User: The target is the putative HTH-type transcriptional regulator YvdT, from bacteria.

Target sequence: MLSELRKTRNQQRTERRRQALLDAAGKVFTRQGFHRTLVSDIVAEAHVGQGTFYRYFPDKRAIFEALLDRFLANVFEAFAGMTANPPQDQDEYREASIVAIRQATEILDRDRDLALLLLREAPTVDSELEDKVSSVYSALVTIARSFLDRAIKEGFARPCNTELVSEAIVGIGAWMANAWWAGRLPDFSKDQVIEQLVDFAFFGIGSANNS

Starting minibinder: DDDDDDDDDDARKIRALQRVKAAAAFLDAIFPDADEDDEDYEEFAQRAQQLLQRFPSRSDPDDSADDLEARARRFFEEIFRLWLEFLRRRRRRR

In silico complex, binder last:
Amino acid sequence: MLSELRKTRNQQRTERRRQALLDAAGKVFTRQGFHRTLVSDIVAEAHVGQGTFYRYFPDKRAIFEALLDRFLANVFEAFAGMTANPPQDQDEYREASIVAIRQATEILDRDRDLALLLLREAPTVDSELEDKVSSVYSALVTIARSFLDRAIKEGFARPCNTELVSEAIVGIGAWMANAWWAGRLPDFSKDQVIEQLVDFAFFGIGSANNS
Amino acid sequence: DDDDDDDDDDARKIRALQRVKAAAAFLDAIFPDADEDDEDYEEFAQRAQQLLQRFPSRSDPDDSADDLEARARRFFEEIFRLWLEFLRRRRRRR
């Protein structure tokens, strides 16, 4: 009993220190990029010794991947709420989609420089990180298809080829996100872009008189 | 002397536990068509279940909200890392 409680407390302290190292690495990578960063820069920012760093990460590549994993997990978590509180009709499905996309983009906007650095530099580190970034699109398609399948099953969406439609929805969303981050949509708020994207996915541009 | 701070900590702890449960349910829901003979899926499912079993189902009263949130963040990093690895392997085989 007491030994198990002490083990649990040690795991909690260990994880806090690991997250603190990730925060420090994020600051350093944002300032100087992955390739110019030394482990000594990270431990100086975290106010720890190098021995402490190596307890958690074998090198800077490992902490960079962990930071990327944390960032991506935060983005994907924005969609998990839809499963916990499933929409009960089309209007709720539309609103849940807007909320999830807004939350995901808020994570990206909170630290845009770090987000851009992680996504831009990961492919330059090695082929495994390049493949991980490439798999993000497949993950988004999987999420979109799962919710679309459910919406059709519940009667909130008309039957369609969900393999093709989920690809189209994510493809349009990815293009709009790129346009937003590149500054090509300066006259529009983020909410305007998200709402138009979601409404396009739900209603298209056709008149209400289709079969 | 600040009871409001203790209440805020308890609420943060509850939210951290709920986030882990929601993520597990989310990943389970997005793999409804997985073939039981898919070796990559079975490996993912086994590793994901092992991660979930290591996460406490309730908080220790002595836990800080910061500690529990950090553990939840580590869980998210691992589970979605495993998921992306699974998707990567399937894409390469296809």

All structures and outcomes here are computed predictions, and none has been checked by experiment.

What happens with phenylalanine in place of the binder's Arg71 and aspartate in place of its Glu77?

Model: The pair is predicted to be very harmful. In the starting binder's third helix, Arg71 lies against the target's Gln12 and Glu15, while Glu77 forms a salt bridge with target Arg18 and a hydrogen bond with Gln19. The variant has no reliably modelled binding position, so its contacts cannot be read, and neither mutation can be blamed alone.

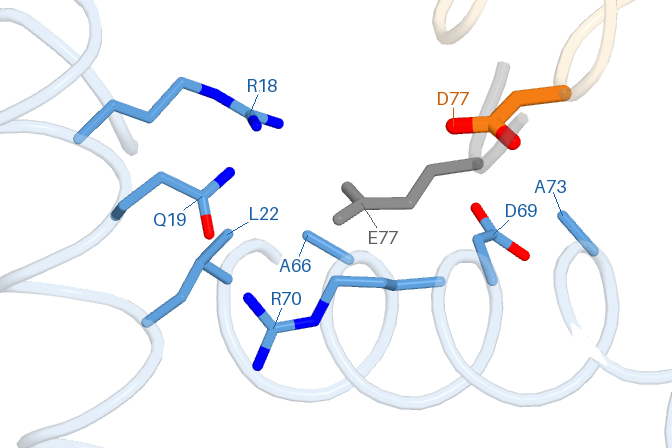
Aspartate in place of binder Glu77 near target Arg18, Gln19 and Arg70, with the old side chain gray, the new one orange and target residues blue. Here and below, any dashes link polar atoms that lie close in one sampled model; the description keeps to bonds found in a majority of the models.

User: What about glutamine in place of Arg88, further along that helix?

Model: This is predicted to be harmless. Both side chains rest against the target's Asp131, which suggests that a long, neutral polar residue serves equally well. With no gain, the starting design stays.

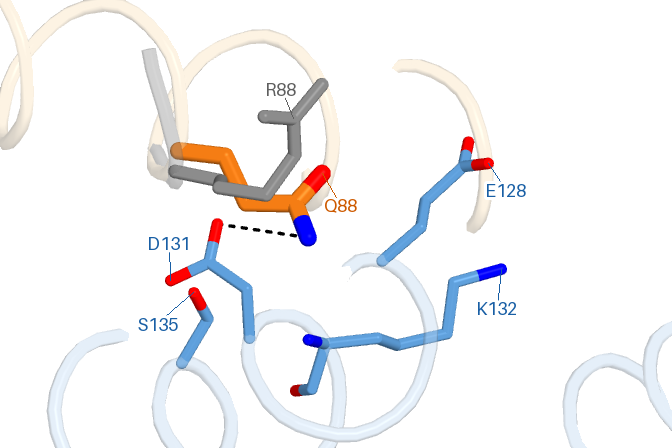
Glutamine in place of binder Arg88, with target Asp131 and Ser135.

User: And tyrosine in place of Trp83, also in the third helix?

Model: The prediction is that it is harmful. Tryptophan spreads across the target's Phe76, Ala139, Thr142 and Ile143, whereas tyrosine retains only Ala139. The smaller ring probably covers too little of this largely hydrophobic patch.

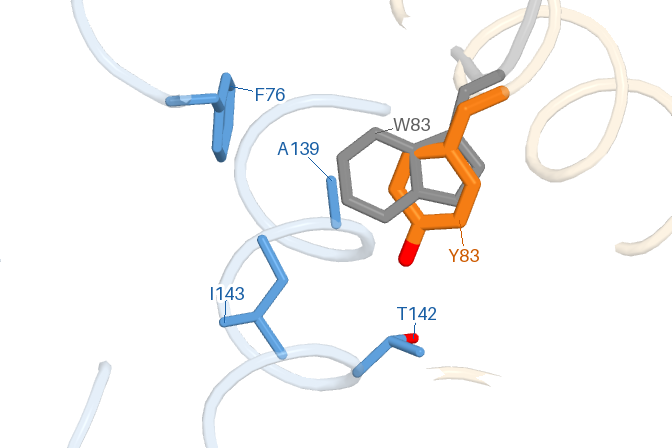
Tyrosine in place of binder Trp83, with target Phe76, Ala139, Thr142 and Ile143.

User: How does glutamate do in place of Asp67, early in the same helix?

Model: It comes out as harmful. Aspartate sits against the target's Gln12 and makes a salt bridge with Arg16. Glutamate loses that bridge and only grazes target Thr8, Gln11 and Gln12. The charge is unchanged, so the extra length seems to misplace it.

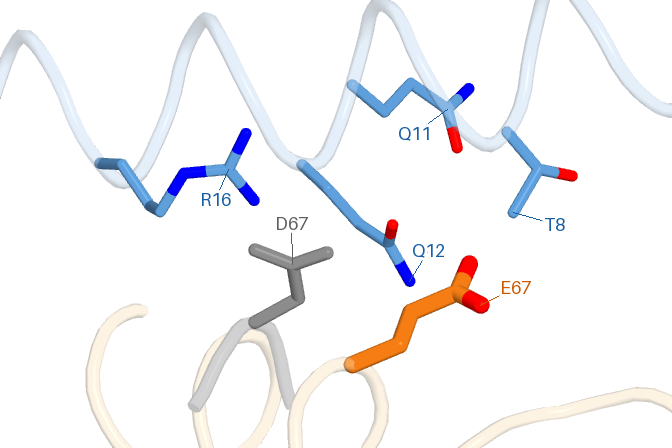
Glutamate in place of binder Asp67, with target Thr8, Gln11, Gln12 and Arg16.

User: What does lysine do in place of the binder's Phe76?

Model: That mutation is predicted to be helpful. The phenylalanine, in the third helix, lies against the target's Glu77 but offers no complementary charge. Lysine keeps the contact and adds a salt bridge, the likely source of the gain. Bridges also appear from binder Asp66 to target Arg16 and from binder Arg88 to target Asp131. This becomes the best design so far, and the following variants keep Lys76.

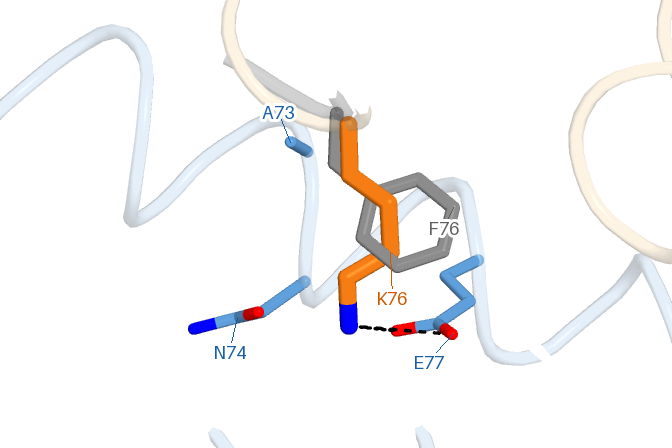
Lysine in place of binder Phe76, with target Ala73, Asn74 and Glu77.

User: Suppose histidine goes in place of Phe26, in the first helix, and tyrosine in place of Ile30, in the loop after it?

Model: Together they are predicted to be harmful. Phe26 nestles among the target's Phe79, Ala80, Thr83, Ile143 and Phe147, and histidine keeps only Ala80. At binder position 30, tyrosine trades isoleucine's contact with target Ser146 for Ile143 and Phe147. A smaller, more polar ring plausibly suits this greasy patch poorly, but the two effects cannot be separated.

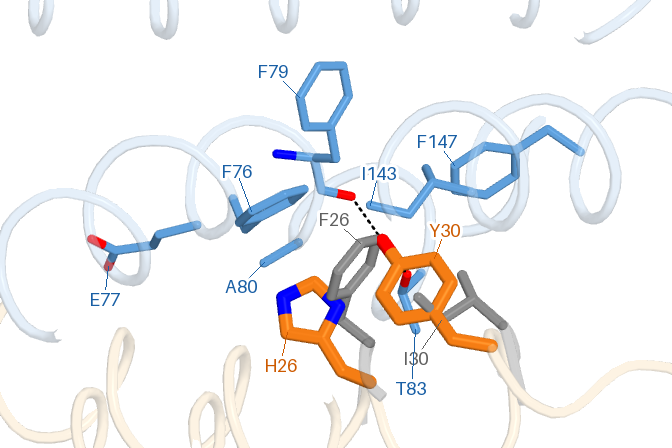
Histidine in place of binder Phe26 and tyrosine in place of Ile30, with target Phe79, Ala80, Thr83, Ile143 and Phe147.

User: With Lys76 present, what about glutamine in place of Arg88?

Model: Again it looks harmless, with no gain. Arginine now has a salt bridge to the target's Asp131 and touches Ser135. Glutamine hydrogen-bonds to Asp131 instead, which may compensate.

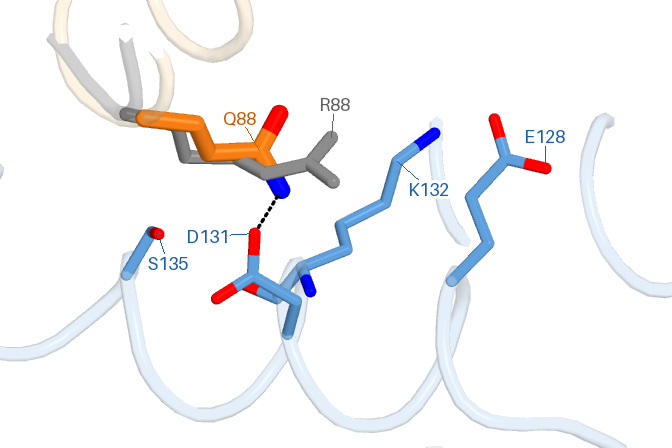
Glutamine in place of binder Arg88, with target Glu128, Asp131 and Ser135.

User: And tyrosine in place of the binder's Glu77?

Model: This one is predicted to be severely harmful. Tyrosine touches the target's Arg70 and Ala73, but the salt bridge to Arg18 and the hydrogen bond to Gln19 are gone. A bulky neutral ring appears to be a poor substitute for an acid between the target's arginines.

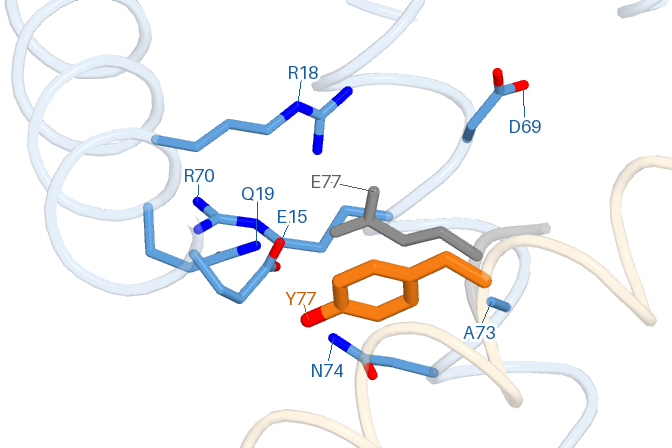
Tyrosine in place of binder Glu77, with target Arg18, Gln19, Arg70 and Ala73.

User: What about serine in place of Leu87, late in the third helix?

Model: A harmful effect is predicted. Leucine rests on the target's Ala139, while serine makes no lasting contact, and binder Trp83 also loses touch with target Phe76. Serine is probably too short and polar to fill the space.

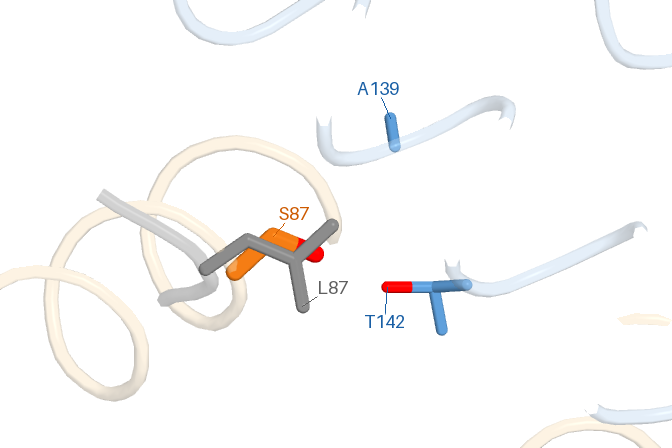
Serine in place of binder Leu87, with target Ala139 and Thr142.

User: And threonine in place of Leu84, one helical turn earlier?

Model: That is expected to be very harmful. In the best design so far, leucine lies against the target's Lys132 and Ser135. Threonine leaves both and touches target Phe76. It offers less nonpolar surface and, branching close to the backbone, suits helices less well; both may contribute.

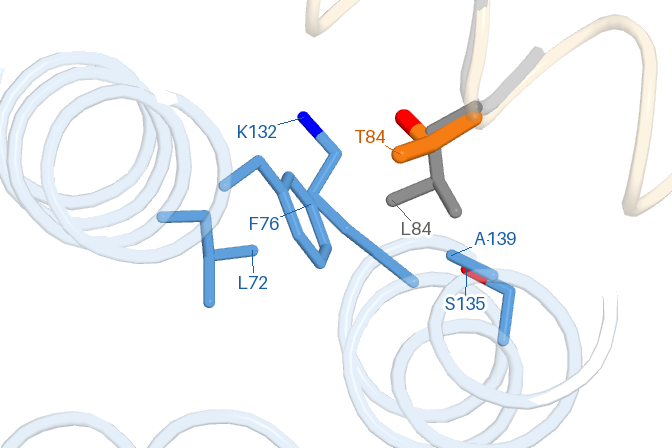
Threonine in place of binder Leu84, with target Phe76, Lys132 and Ser135.

User: How does methionine fare in place of Asp60, in the loop before the third helix?

Model: It is predicted to be harmless, though no improvement. Neither side chain stays in contact with the target, which probably explains the tolerance.

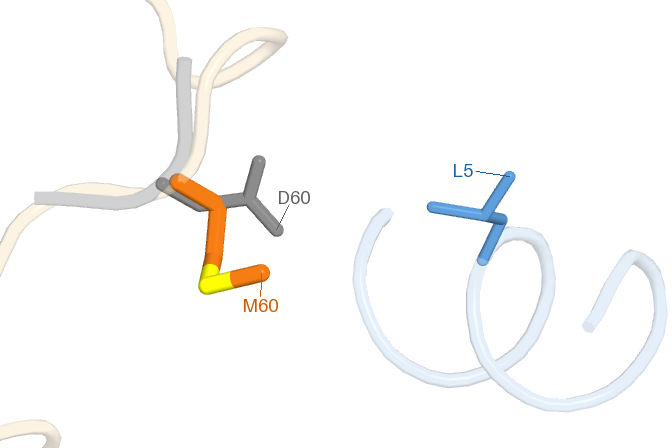
Methionine in place of binder Asp60, with target Leu5.

User: What about threonine in place of Asp63, in the same loop?

Model: The prediction is for a harmless swap that gains nothing. Threonine preserves aspartate's hydrogen bond to the target's Gln12 and also leans on that residue, so the negative charge seems dispensable.

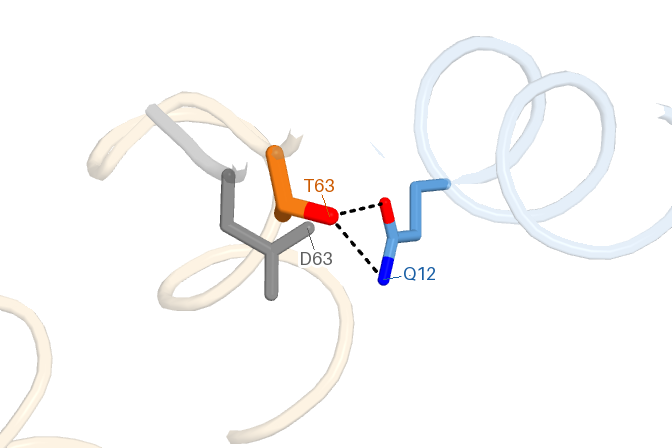
Threonine in place of binder Asp63, with target Gln12.

User: What happens with tryptophan in place of Leu87?

Model: It is predicted to be strongly harmful. Tryptophan touches the target's Ser138 and hydrogen-bonds to Thr142, but gives up leucine's contact with Ala139. Taken with serine, this suggests the position needs a medium-sized hydrophobic side chain that fits over Ala139, and that new contacts nearby cannot replace that fit.

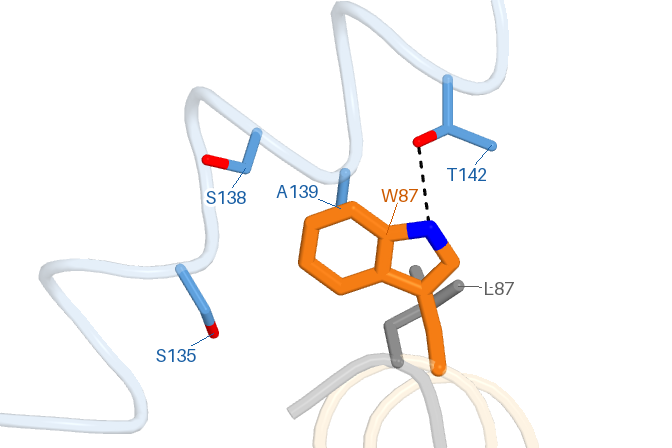
Tryptophan in place of binder Leu87, with target Ser138, Ala139 and Thr142.

User: And glutamine in place of Asp67?

Model: Harmful is the prediction. Glutamine still touches the target's Gln12 but loses Arg16 and the salt bridge. Glutamate lost that bridge too, so the site seems to need an acid of aspartate's length.

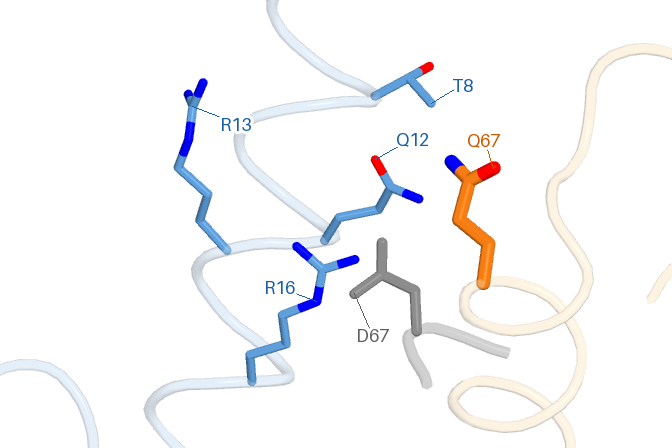
Glutamine in place of binder Asp67, with target Gln12 and Arg16.

User: What about tyrosine in place of Arg91, near the binder's C-terminus?

Model: This mutation comes out as harmless but no better. Arginine bridges to the target's Asp131 and touches Ser135, whereas tyrosine lies on Ser138. Binder Arg88 loses its bridge to Asp131 as well, so these charge pairs apparently contribute little.

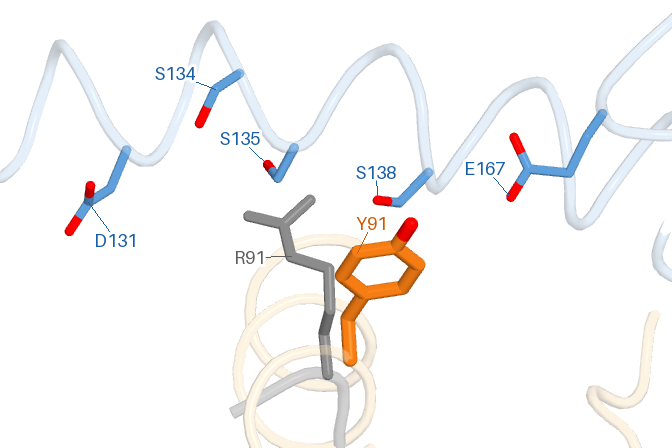
Tyrosine in place of binder Arg91, with target Asp131, Ser135 and Ser138.

User: How about threonine in place of Ile30?

Model: It is predicted to be harmless, and is not kept. Isoleucine rests on the target's Ser146, while threonine only brushes Ser146 and Thr142. Binder Phe26 slips off target Phe79 and Phe147 but gains a backbone hydrogen bond to Thr83, so the changes may balance.

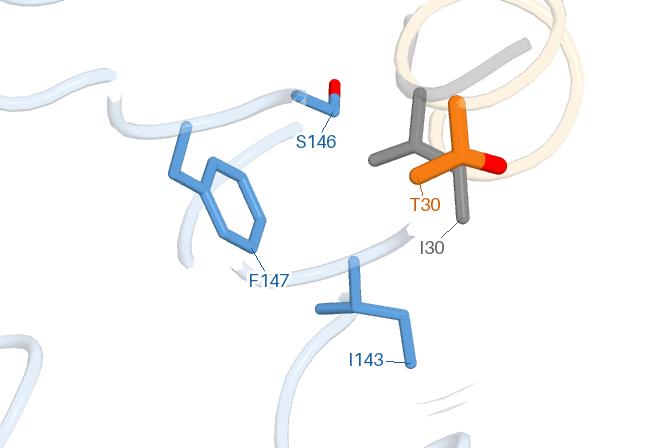
Threonine in place of binder Ile30, with target Ile143, Ser146 and Phe147.

User: What about phenylalanine in place of Ala23, in the first helix, together with glutamate in place of Asp63?

Model: The combination is predicted to be helpful. Alanine has no persistent target contact, but phenylalanine reaches the target's Ala73, Phe76 and Glu77. Binder Glu63 rests against target Gln12 without aspartate's hydrogen bond. New contacts also join binder Phe80 to target Leu72 and binder Ile30 to target Ile143. Wider hydrophobic packing is a plausible explanation, though neither mutation appears alone. Both are carried forward in the best design so far.

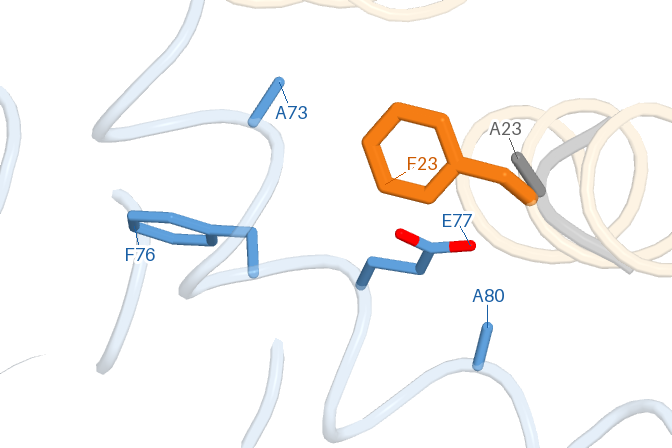
Phenylalanine in place of binder Ala23, with target Ala73, Phe76 and Glu77.

User: On that design, what does glutamine do in place of Arg88?

Model: Once more it is predicted to be harmless. Hydrogen bonds to the target's Ser135 and the backbone of Asp131 replace the salt bridge, apparently an even trade, so arginine stays.

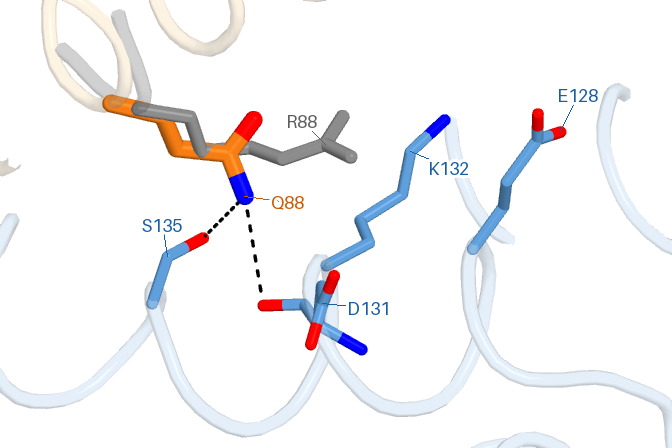
Glutamine in place of binder Arg88, with target Asp131, Lys132 and Ser135.

User: Which design is best overall?

Model: The one with phenylalanine in place of Ala23, glutamate in place of Asp63 and lysine in place of Phe76. It is predicted to be far better than the start, with a confidently modelled interface.

Final sequence: DDDDDDDDDDARKIRALQRVKAFAAFLDAIFPDADEDDEDYEEFAQRAQQLLQRFPSRSDPDESADDLEARARRFKEEIFRLWLEFLRRRRRRR

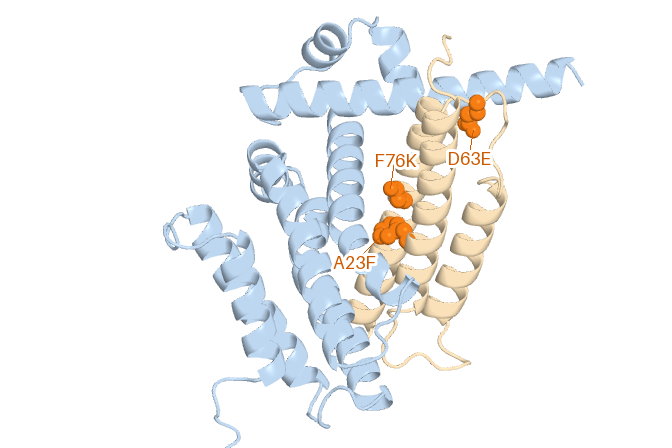
The final complex, with the target pale blue, the binder pale orange and side chains that differ from the start as orange spheres.

User: What does this target want from a binder?

Model: The predictions favor a hydrophobic core flanked by well-placed charges. In the core, they favor binder Trp83 over target Ala139 and Ile143, with leucines at binder positions 84 and 87. Binder Phe23 and Phe26 extend the packing across the target's surface from Ala73 to Phe147, although the evidence for each comes from paired mutations.

Among the charges, they favor binder Asp67 facing target Arg16, binder Glu77 facing target Arg18, and binder Lys76 facing target Glu77. Binder positions 30, 60, 63, 88 and 91 tolerate the single mutations examined.

The predictions argue against lengthening Asp67, replacing the binder's Glu77 with a neutral ring, shrinking Trp83, putting small polar residues at 84 or 87, and fitting something as bulky as tryptophan at 87.